# Side-chain preferences of a nanobody against a Bacillales GNAT acetyltransferase

The surface covered by this nanobody is a largely helical patch, bordered by loops, on an acetyltransferase (GNAT) domain-containing protein from Bacillales. Every structure described here is a computed model, and every binding outcome is a prediction drawn from those models rather than a measurement.

Target sequence: MVQITNKLDNLNWNELESVFLSAGWKKHKKDLLIRVFLASSFVAIAYEEGKIVGCGRVLSDGEMYACVYDVVIHSEYQGKGIGKAIMSNILSELKDIPFVHLTATTGNELFYTKLGLKKHNTAMARSLNPEYTNEYLSNF

Starting nanobody sequence: QVQLQESGGGLVQAGGSLRLSCAASGNTSGINAMGWYRQAPGKEREFVAAINRDGSTGYADSVKGRFTISRDNAKNTVYLQMNSLKPEDTAVYYCASRPVNYWGQGTQVTVSS

Computed backbone of the complex, before any changes:
């Protein structure tokens, strides 16, 4: 049974790094994860039998806007509803924020629409990562 | 504006201890995490430790078990207790905040063998 916590107390950062690595995120090194998760407005950490199996993190002003980042599920635990549990927890924590957005990876858009999110028709992004730009961004 | 001021650096023998302080002044409402970074001559600045408002912490592997980060919210001050110091810990130590990026001026720590 998956358990979601919004606390970072005594978090095993090596296990968190392995979640990102398992899903193909090879640049999410432990020290970077420490910095970005501790800087986040809040986080969601999913545990199964004492192991970290997924996560998400949120940047928000607590009033008008929030952005969800790093919704990642360990590859061996995908397809078990853990991503829905993480996002449901996050959206519940953000229930009073009028605007919540994120960007989906290719092929995962339907997952988010089933959670009630819609495409943003005028979203704009700049990325310094050429691979990200090639996959997700286009000119008008 | 936020100003970060480090103190507590100095010269210490290997195996010794130092305690660094970082006092934040000004409007700190945009700061959730504060941390320590260090830069040795000729090297890139590297992460040392960080702590958020809730007291959750994280450490670089090179210092875990020897350094302890803590905070005093009433004083807007973050501390780095450095024990079992090694010559390779010699560096300028910088305090920094996140998500709004403020940096202090740095304090020198020198560990003699």
């Amino acid at each position: 049974m998956v358990q979601i916590t919004n606390k970072l107390d005594n978090l095993n950062w090596n296990e968190l790094e392995s979640v990102f690595l398992s899903a193909g995120w090879k640049k999410h090194k432990k020290d970077l994860l420490i910095r970005v998760f501790l800087a986040s407005s809040f986080v969601a950490i999913a545990y199964e039998e004492g192991k970290i199996v997924g996560c998400g993190r949120v940047l928000s002003d607590g009033e008008m806007y929030a952005c969800v980042y790093d919704v990642v599920i360990h590859s061996e635990y995908q397809g078990k509803g853990i991503g829905k549990a993480i996002m449901s927890n996050i959206l519940s924590e953000l229930k009073d924020i009028p605007f919540v957005h994120l960007t989906a990876t290719t092929g995962n858009e339907l997952f988010y629409t089933k959670l009630g999110l819609k495409k943003h028709n005028t979203a704009m992004a700049r990325s310094l990562n050429p691979e990200y730009t090639n996959e997700y961004l286009s000119n008008f | 504006q936020v100003q970060l001021q480090e103190s507590g650096g100095g010269l210490v023998q290997a195996g010794g201890s130092l305690r660094l302080s970082c006092a934040a002044s000004g409007n700190t409402s945009g700061i959730n995490a504060m941390g320590w970074y260090r830069q040795a001559p000729g090297k890139e600045r590297e992460f040392v430790a960080a702590i958020n408002r809730d007291g959750s912490t994280g450490y670089a592997d090179s210092v875990k078990g020897r350094f302890t980060i803590s905070r005093d919210n009433a004083k807007n001050t973050v501390y780095l207790q450095m024990n079992s110091l090694k010559p390779e810990d010699t560096a300028v130590y910088y305090c920094a905040s996140r998500p709004v990026n403020y940096w202090g001026q740095g304090t020198q720590v020198t560990v003699s063998s």

Residues are numbered sequentially along each chain, not by an antibody scheme. In the starting model, the nanobody's framework meets a target helix: Phe47 lies against target Asp31, Ile34 and Arg35, Tyr37 rests on target Arg35, and Asp61 forms a salt bridge with target Lys30. The binder's CDR1 loop covers target Leu38 to Ser40, while CDR2 reaches target Leu8, Asp9 and Trp13. Each mutant is made from, and compared with, the best design so far, called the baseline.

## 1. A33Y and S56T

Binder Ala33 sits against target Leu38 and Ala39, while Ser56 contacts target Leu8 and hydrogen-bonds to target Asp9. Replacing both is predicted to be severely damaging. No reliable binding pose emerges, so new contacts cannot be assigned. A tyrosine ring may not fit where alanine's methyl group lies, although the two edits are not separated.

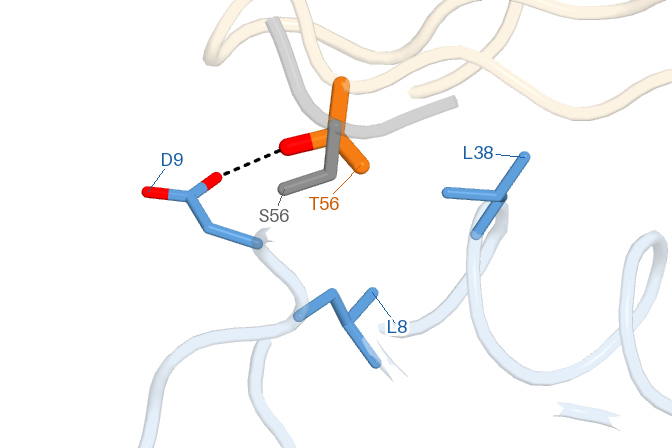
S56T is shown near target Leu8, Asp9 and Leu38, with the old side chain in gray, the new one in orange and target residues in blue. Here and below, any dashes link polar atoms that lie close in one sampled model; some don't hold up in repeat predictions, and the text doesn't count them.

## 2. S56L, T57S and Y59K

Next to binder Ser56, Thr57 hydrogen-bonds through its backbone to target Trp13, and Tyr59 grazes target Asp31 and Ile34. The three edits are predicted to destabilize the complex greatly. The nanobody cannot be placed with confidence, leaving no contacts from which to identify the cause.

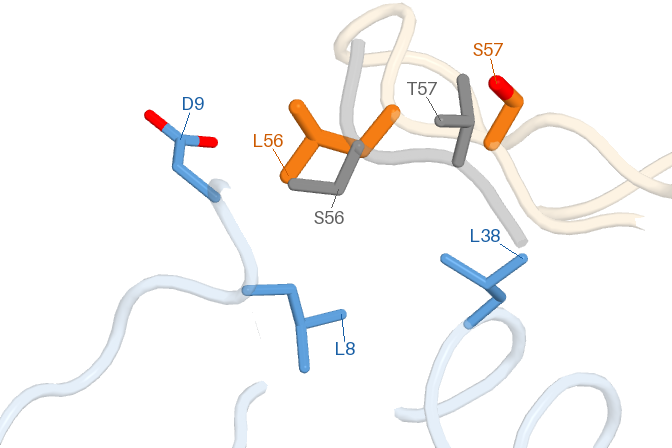
S56L and T57S appear with target Leu8, Asp9 and Leu38.

## 3. N52G and G58T

Binder Asn52 rests on target Leu38, and Gly58 lightly touches target Trp13, Ile34 and Leu38. A large loss of stability is predicted, with no dependable pose. Glycine at 52 removes a packing side chain, and threonine at 58 may crowd a close approach; either could contribute.

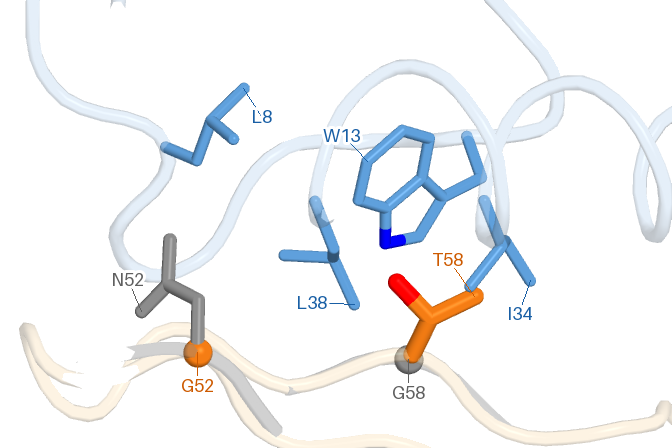
G58T and N52G are overlaid on the baseline pose, with target Leu8, Trp13, Ile34 and Leu38.

## 4. D54E and T57Y

Binder Asp54 has no persistent target contact, whereas Thr57 makes the backbone bond to target Trp13. This pair is predicted to be advantageous, and both edits enter the baseline. Glu54 still lacks a steady partner, and Tyr57 keeps the bond, which needs no particular side chain. The contacts do not explain the gain.

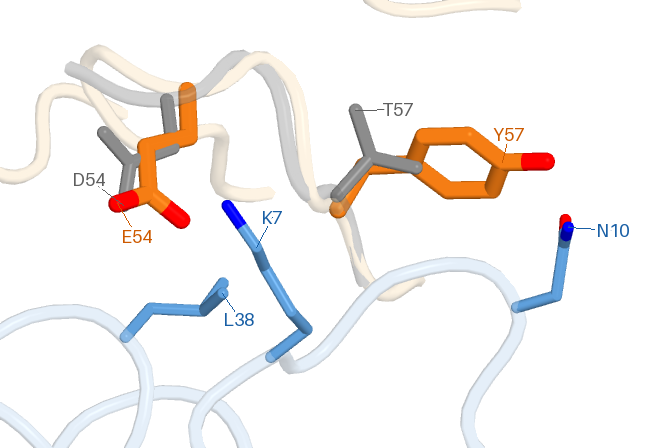
T57Y and D54E are shown with target Lys7, Asn10 and Leu38.

## 5. N52S, E54R and S56A

In the binder, Asn52 meets target Leu38, Glu54 is unengaged, and Ser56 contacts target Leu8 and Asp9. The mutant is predicted to destabilize the complex and is set aside. Ser52 and Ala56 preserve the packing, but the bond to target Asp9 disappears. Binder Asn32 trades its bonds to the backbone of target Leu38 and Ser40 for bonding and packing at target Ala39, which binder Ala33 stops pressing against. Shortening residue 52 may shift CDR1, though the charge reversal at 54 could also matter.

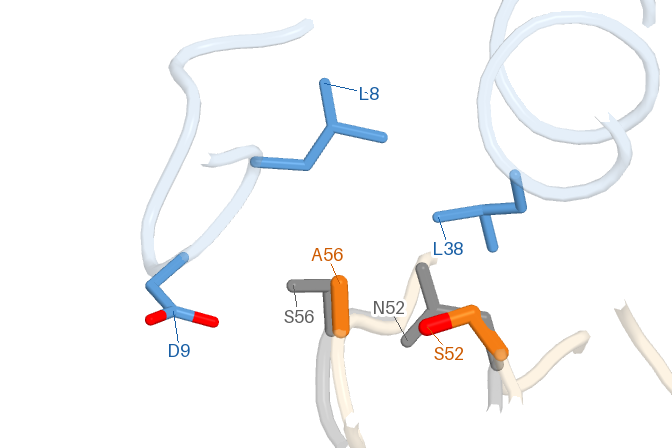
S56A and N52S are drawn beside target Leu8, Asp9 and Leu38.

## 6. N52F, S56R and Y59F

These edits replace the binder's asparagine on target Leu38, its serine at target Leu8 and Asp9, and its tyrosine skirting target Asp31 and Ile34. Together they are predicted to be highly damaging. No trustworthy pose remains, so crowding by the larger side chains is only a conjecture.

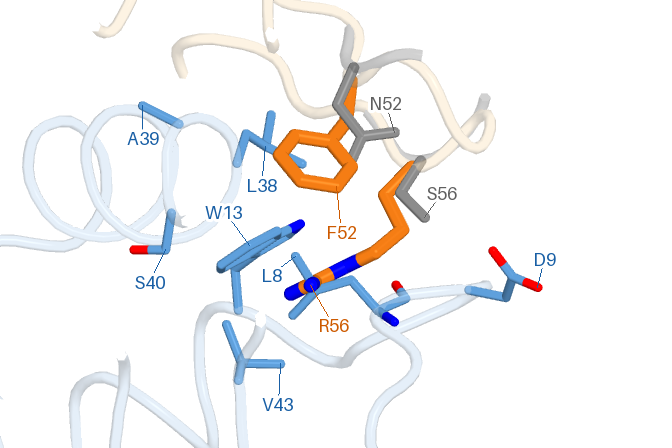
S56R and N52F are superimposed on the baseline pose, among target residues including Leu8, Asp9, Trp13 and Leu38.

## 7. I51W and Y59F

Binder Ile51 only brushes target Leu38, as Tyr59 does target Asp31 and Ile34. The prediction is a less stable complex. Trp51 gains no packing despite its size, and Phe59, lacking the hydroxyl, keeps only a faint contact with target Ile34. Binder Asn32 again moves its bonding from target Leu38 and Ser40 to Ala39, suggesting that CDR2 edits can alter how CDR1 sits.

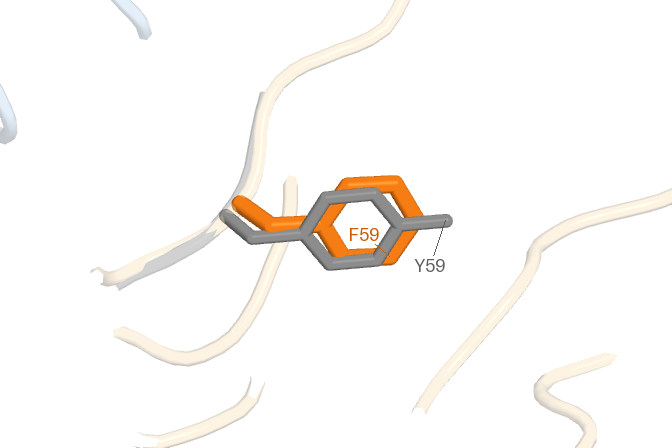
Y59F is shown with no target residue near enough to be drawn.

## 8. A33I and G58Y

Both original binder residues are small: Ala33 abuts target Leu38 and Ala39, and Gly58 skims target Trp13, Ile34 and Leu38. Enlarging them is predicted to destabilize the complex severely, and the pose becomes uncertain. Taken with mutants 1 and 3, this suggests little spare room around target Leu38, although neither position is tested alone.

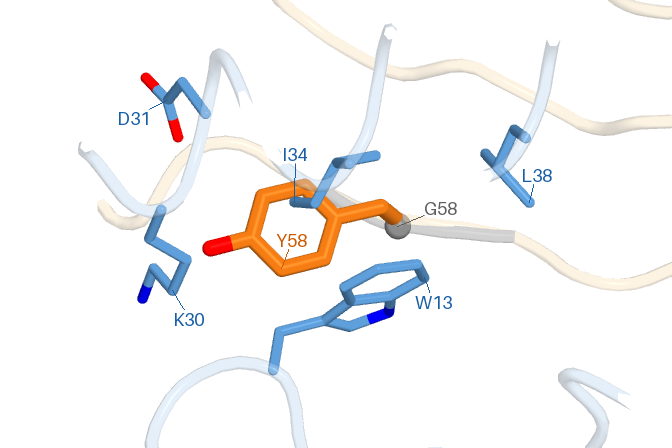
G58Y is laid onto the baseline pose, with target Trp13, Lys30, Asp31, Ile34 and Leu38.

## 9. A33S and S56A

Binder Ala33, on target Leu38 and Ala39, gains a hydroxyl, while Ser56, on target Leu8 and bonded to Asp9, loses one. The exchange is predicted to stabilize the complex, and both edits are carried forward. Ser33 now packs only against target Leu38, and Ala56 only against target Leu8. Alanine may suit that nonpolar neighbor, and a surface hydrogen bond often adds little because water competes for it. Since S56A also occurs in mutant 5, however, it does not guarantee a gain.

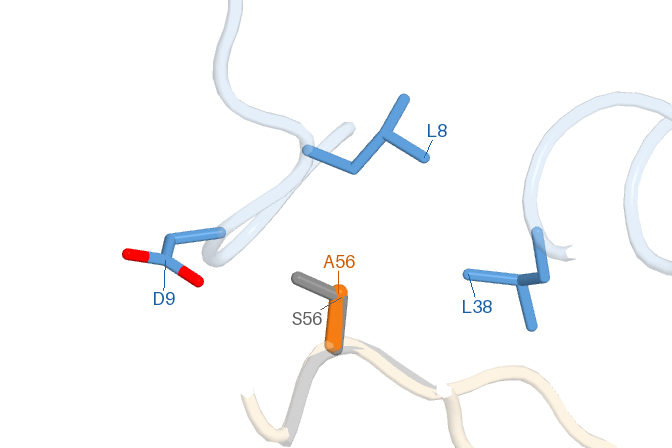
S56A appears beside target Leu8, Asp9 and Leu38.

## 10. N32R, R98L and N101P

Binder Asn32 bonds to the backbone of target Leu38 and Ser40; in CDR3, Arg98 lies on target Ala39 and Asn101 has no lasting contact. The combination is predicted to be advantageous and becomes the baseline. Arg32 rests against target Ala39 while bonding to the Ser40 backbone, Leu98 covers target Arg35 and Ala39, and Pro101 remains unengaged. Leucine plausibly fits the aliphatic stem of target Arg35 while removing a nearby like charge, though the gain belongs to the edits jointly.

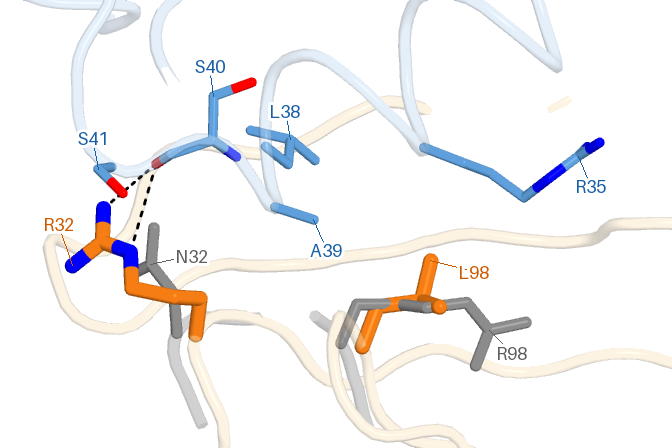
N32R and R98L are shown with target Arg35, Leu38, Ala39, Ser40 and Ser41.

## 11. E54G and Y57T

Binder Glu54 now grazes target Asp9, and Tyr57 holds the backbone bond to target Trp13. Introducing glycine and restoring threonine is predicted to be damaging. Both contacts survive, so they do not account for the loss. Tyrosine may support the loop's shape, or glycine may loosen it.

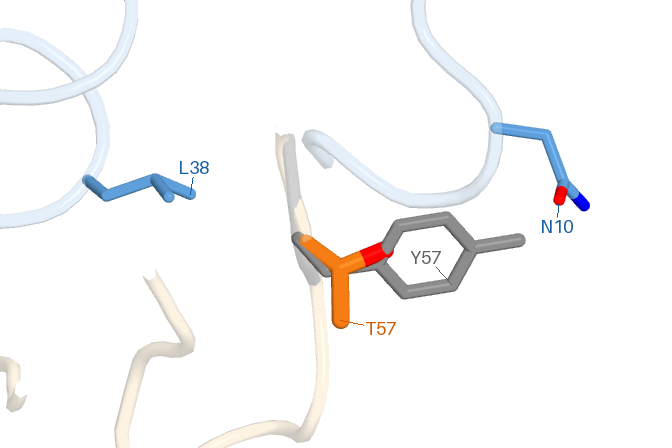
Y57T is drawn with target Asn10 and Leu38.

## 12. A50Y and E54Q

Binder Ala50 lies just within reach of target Ile34 and Leu38, as Glu54 does of target Asp9. Strong destabilization is predicted, and no credible pose is found. Glutamine is close to glutamate in size, so a ring forced against the target helix seems the likelier cause.

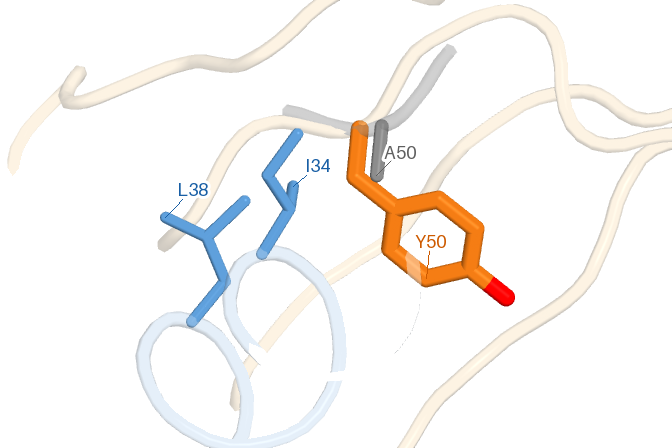
A50Y appears with target Ile34 and Leu38.

## 13. I51L and L98I

Binder Ile51 has marginal contact with target Leu38, while Leu98 packs against target Arg35 and Ala39. Swapping these isomers is predicted to be severely damaging. Leu51 stays marginal, but Ile98 now scarcely reaches either partner, and a new hydrogen bond from binder Tyr57 to target Asn10 does not compensate. Branching nearer the backbone probably spoils the fit at 98, although an effect of I51L cannot be excluded.

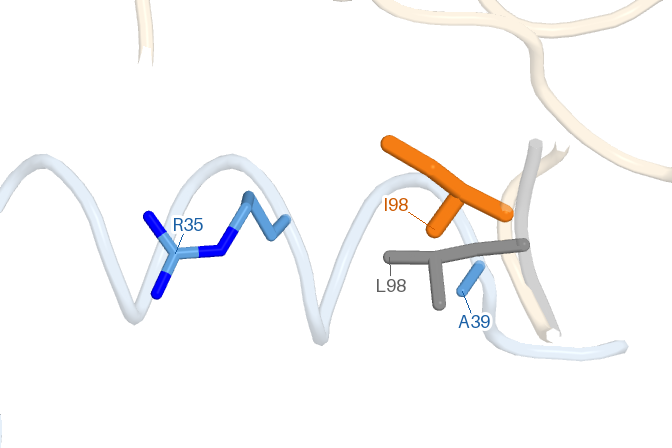
L98I is shown beside target Arg35 and Ala39.

## 14. A56Y and Y59R

Binder Ala56 contacts target Leu8, and Tyr59 brushes target Lys30, Asp31 and Ile34. These edits are predicted to destabilize the complex. Tyr56 spreads across target Lys7, Leu8 and Asp9, whereas Arg59 retains only a light touch on target Ile34. There is evidently room for bulk at 56, but it may add little, and arginine may be disfavored near target Lys30.

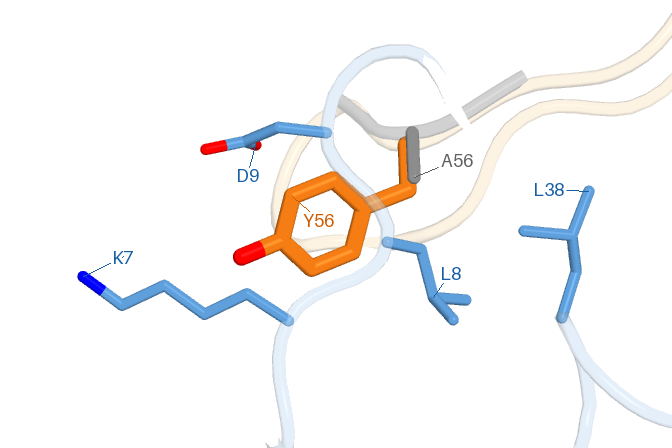
A56Y is drawn with target Lys7, Leu8, Asp9 and Leu38.

## 15. R32N and A56S

Binder Arg32 engages target Ala39 and the Ser40 backbone, and Ala56 sits on target Leu8. Returning both to their starting identities is predicted to be damaging. Asn32 bonds to the backbone of target Leu38, Ala39 and Ser40, and Ser56 regains its bond to target Asp9, but arginine's packing is lost. The added hydrogen bonds may not repay the cost of stripping water from polar groups.

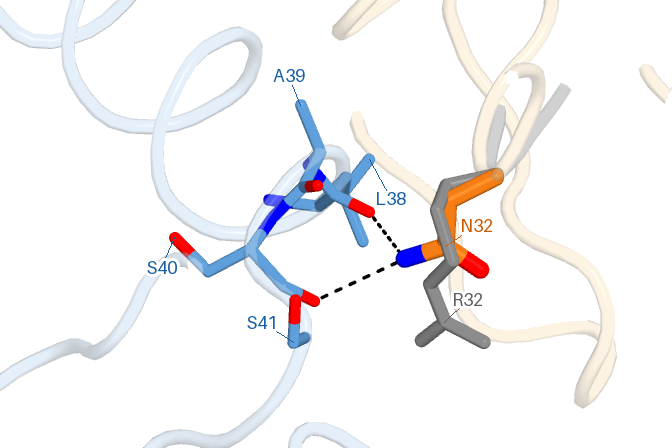
R32N appears with target Leu38, Ala39, Ser40 and Ser41.

## The resulting design and the target's preferences

The best design overall is mutant 10, which carries N32R, A33S, D54E, S56A, T57Y, R98L and N101P. Its interface is modeled with confidence, and its complex is predicted to be far more stable than the starting one.

Final nanobody sequence: QVQLQESGGGLVQAGGSLRLSCAASGNTSGIRSMGWYRQAPGKEREFVAAINREGAYGYADSVKGRFTISRDNAKNTVYLQMNSLKPEDTAVYYCASLPVPYWGQGTQVTVSS

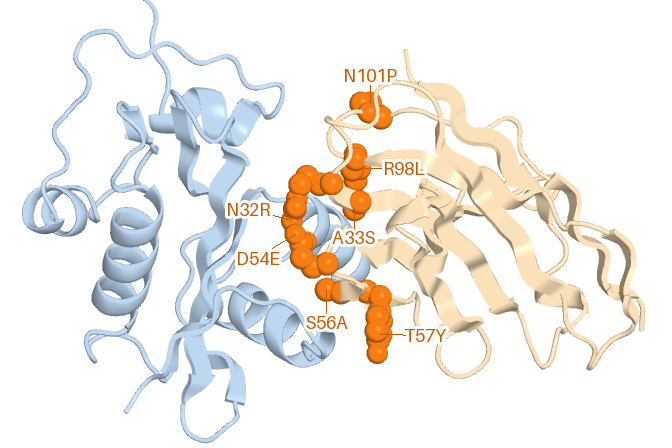
The whole final complex shows the target in pale blue and the binder in pale orange, with side chains that differ from the start as orange spheres.

The predictions favor a binder that covers the target helix with aromatic Tyr37 and Phe47 and pairs acidic Asp61 with target Lys30, although these framework positions are never varied. Beside them, the favored combination places binder Leu98 over target Arg35 and Ala39, and the long Arg32 at target Ala39 and Ser40. Compact Ser33 and Asn52 meet target Leu38, small nonpolar Ala56 meets target Leu8, and Tyr57, favored together with Glu54, presents its backbone to target Trp13.

Because every mutant combines edits, the cautions remain inferences. The predictions disfavor bulk at binder positions 33, 50 and 58, isoleucine at 98, and the tested replacements of Ile51, Asn52 and Tyr59. On this surface, they appear to reward close, uncrowded packing more than additional hydrogen bonds.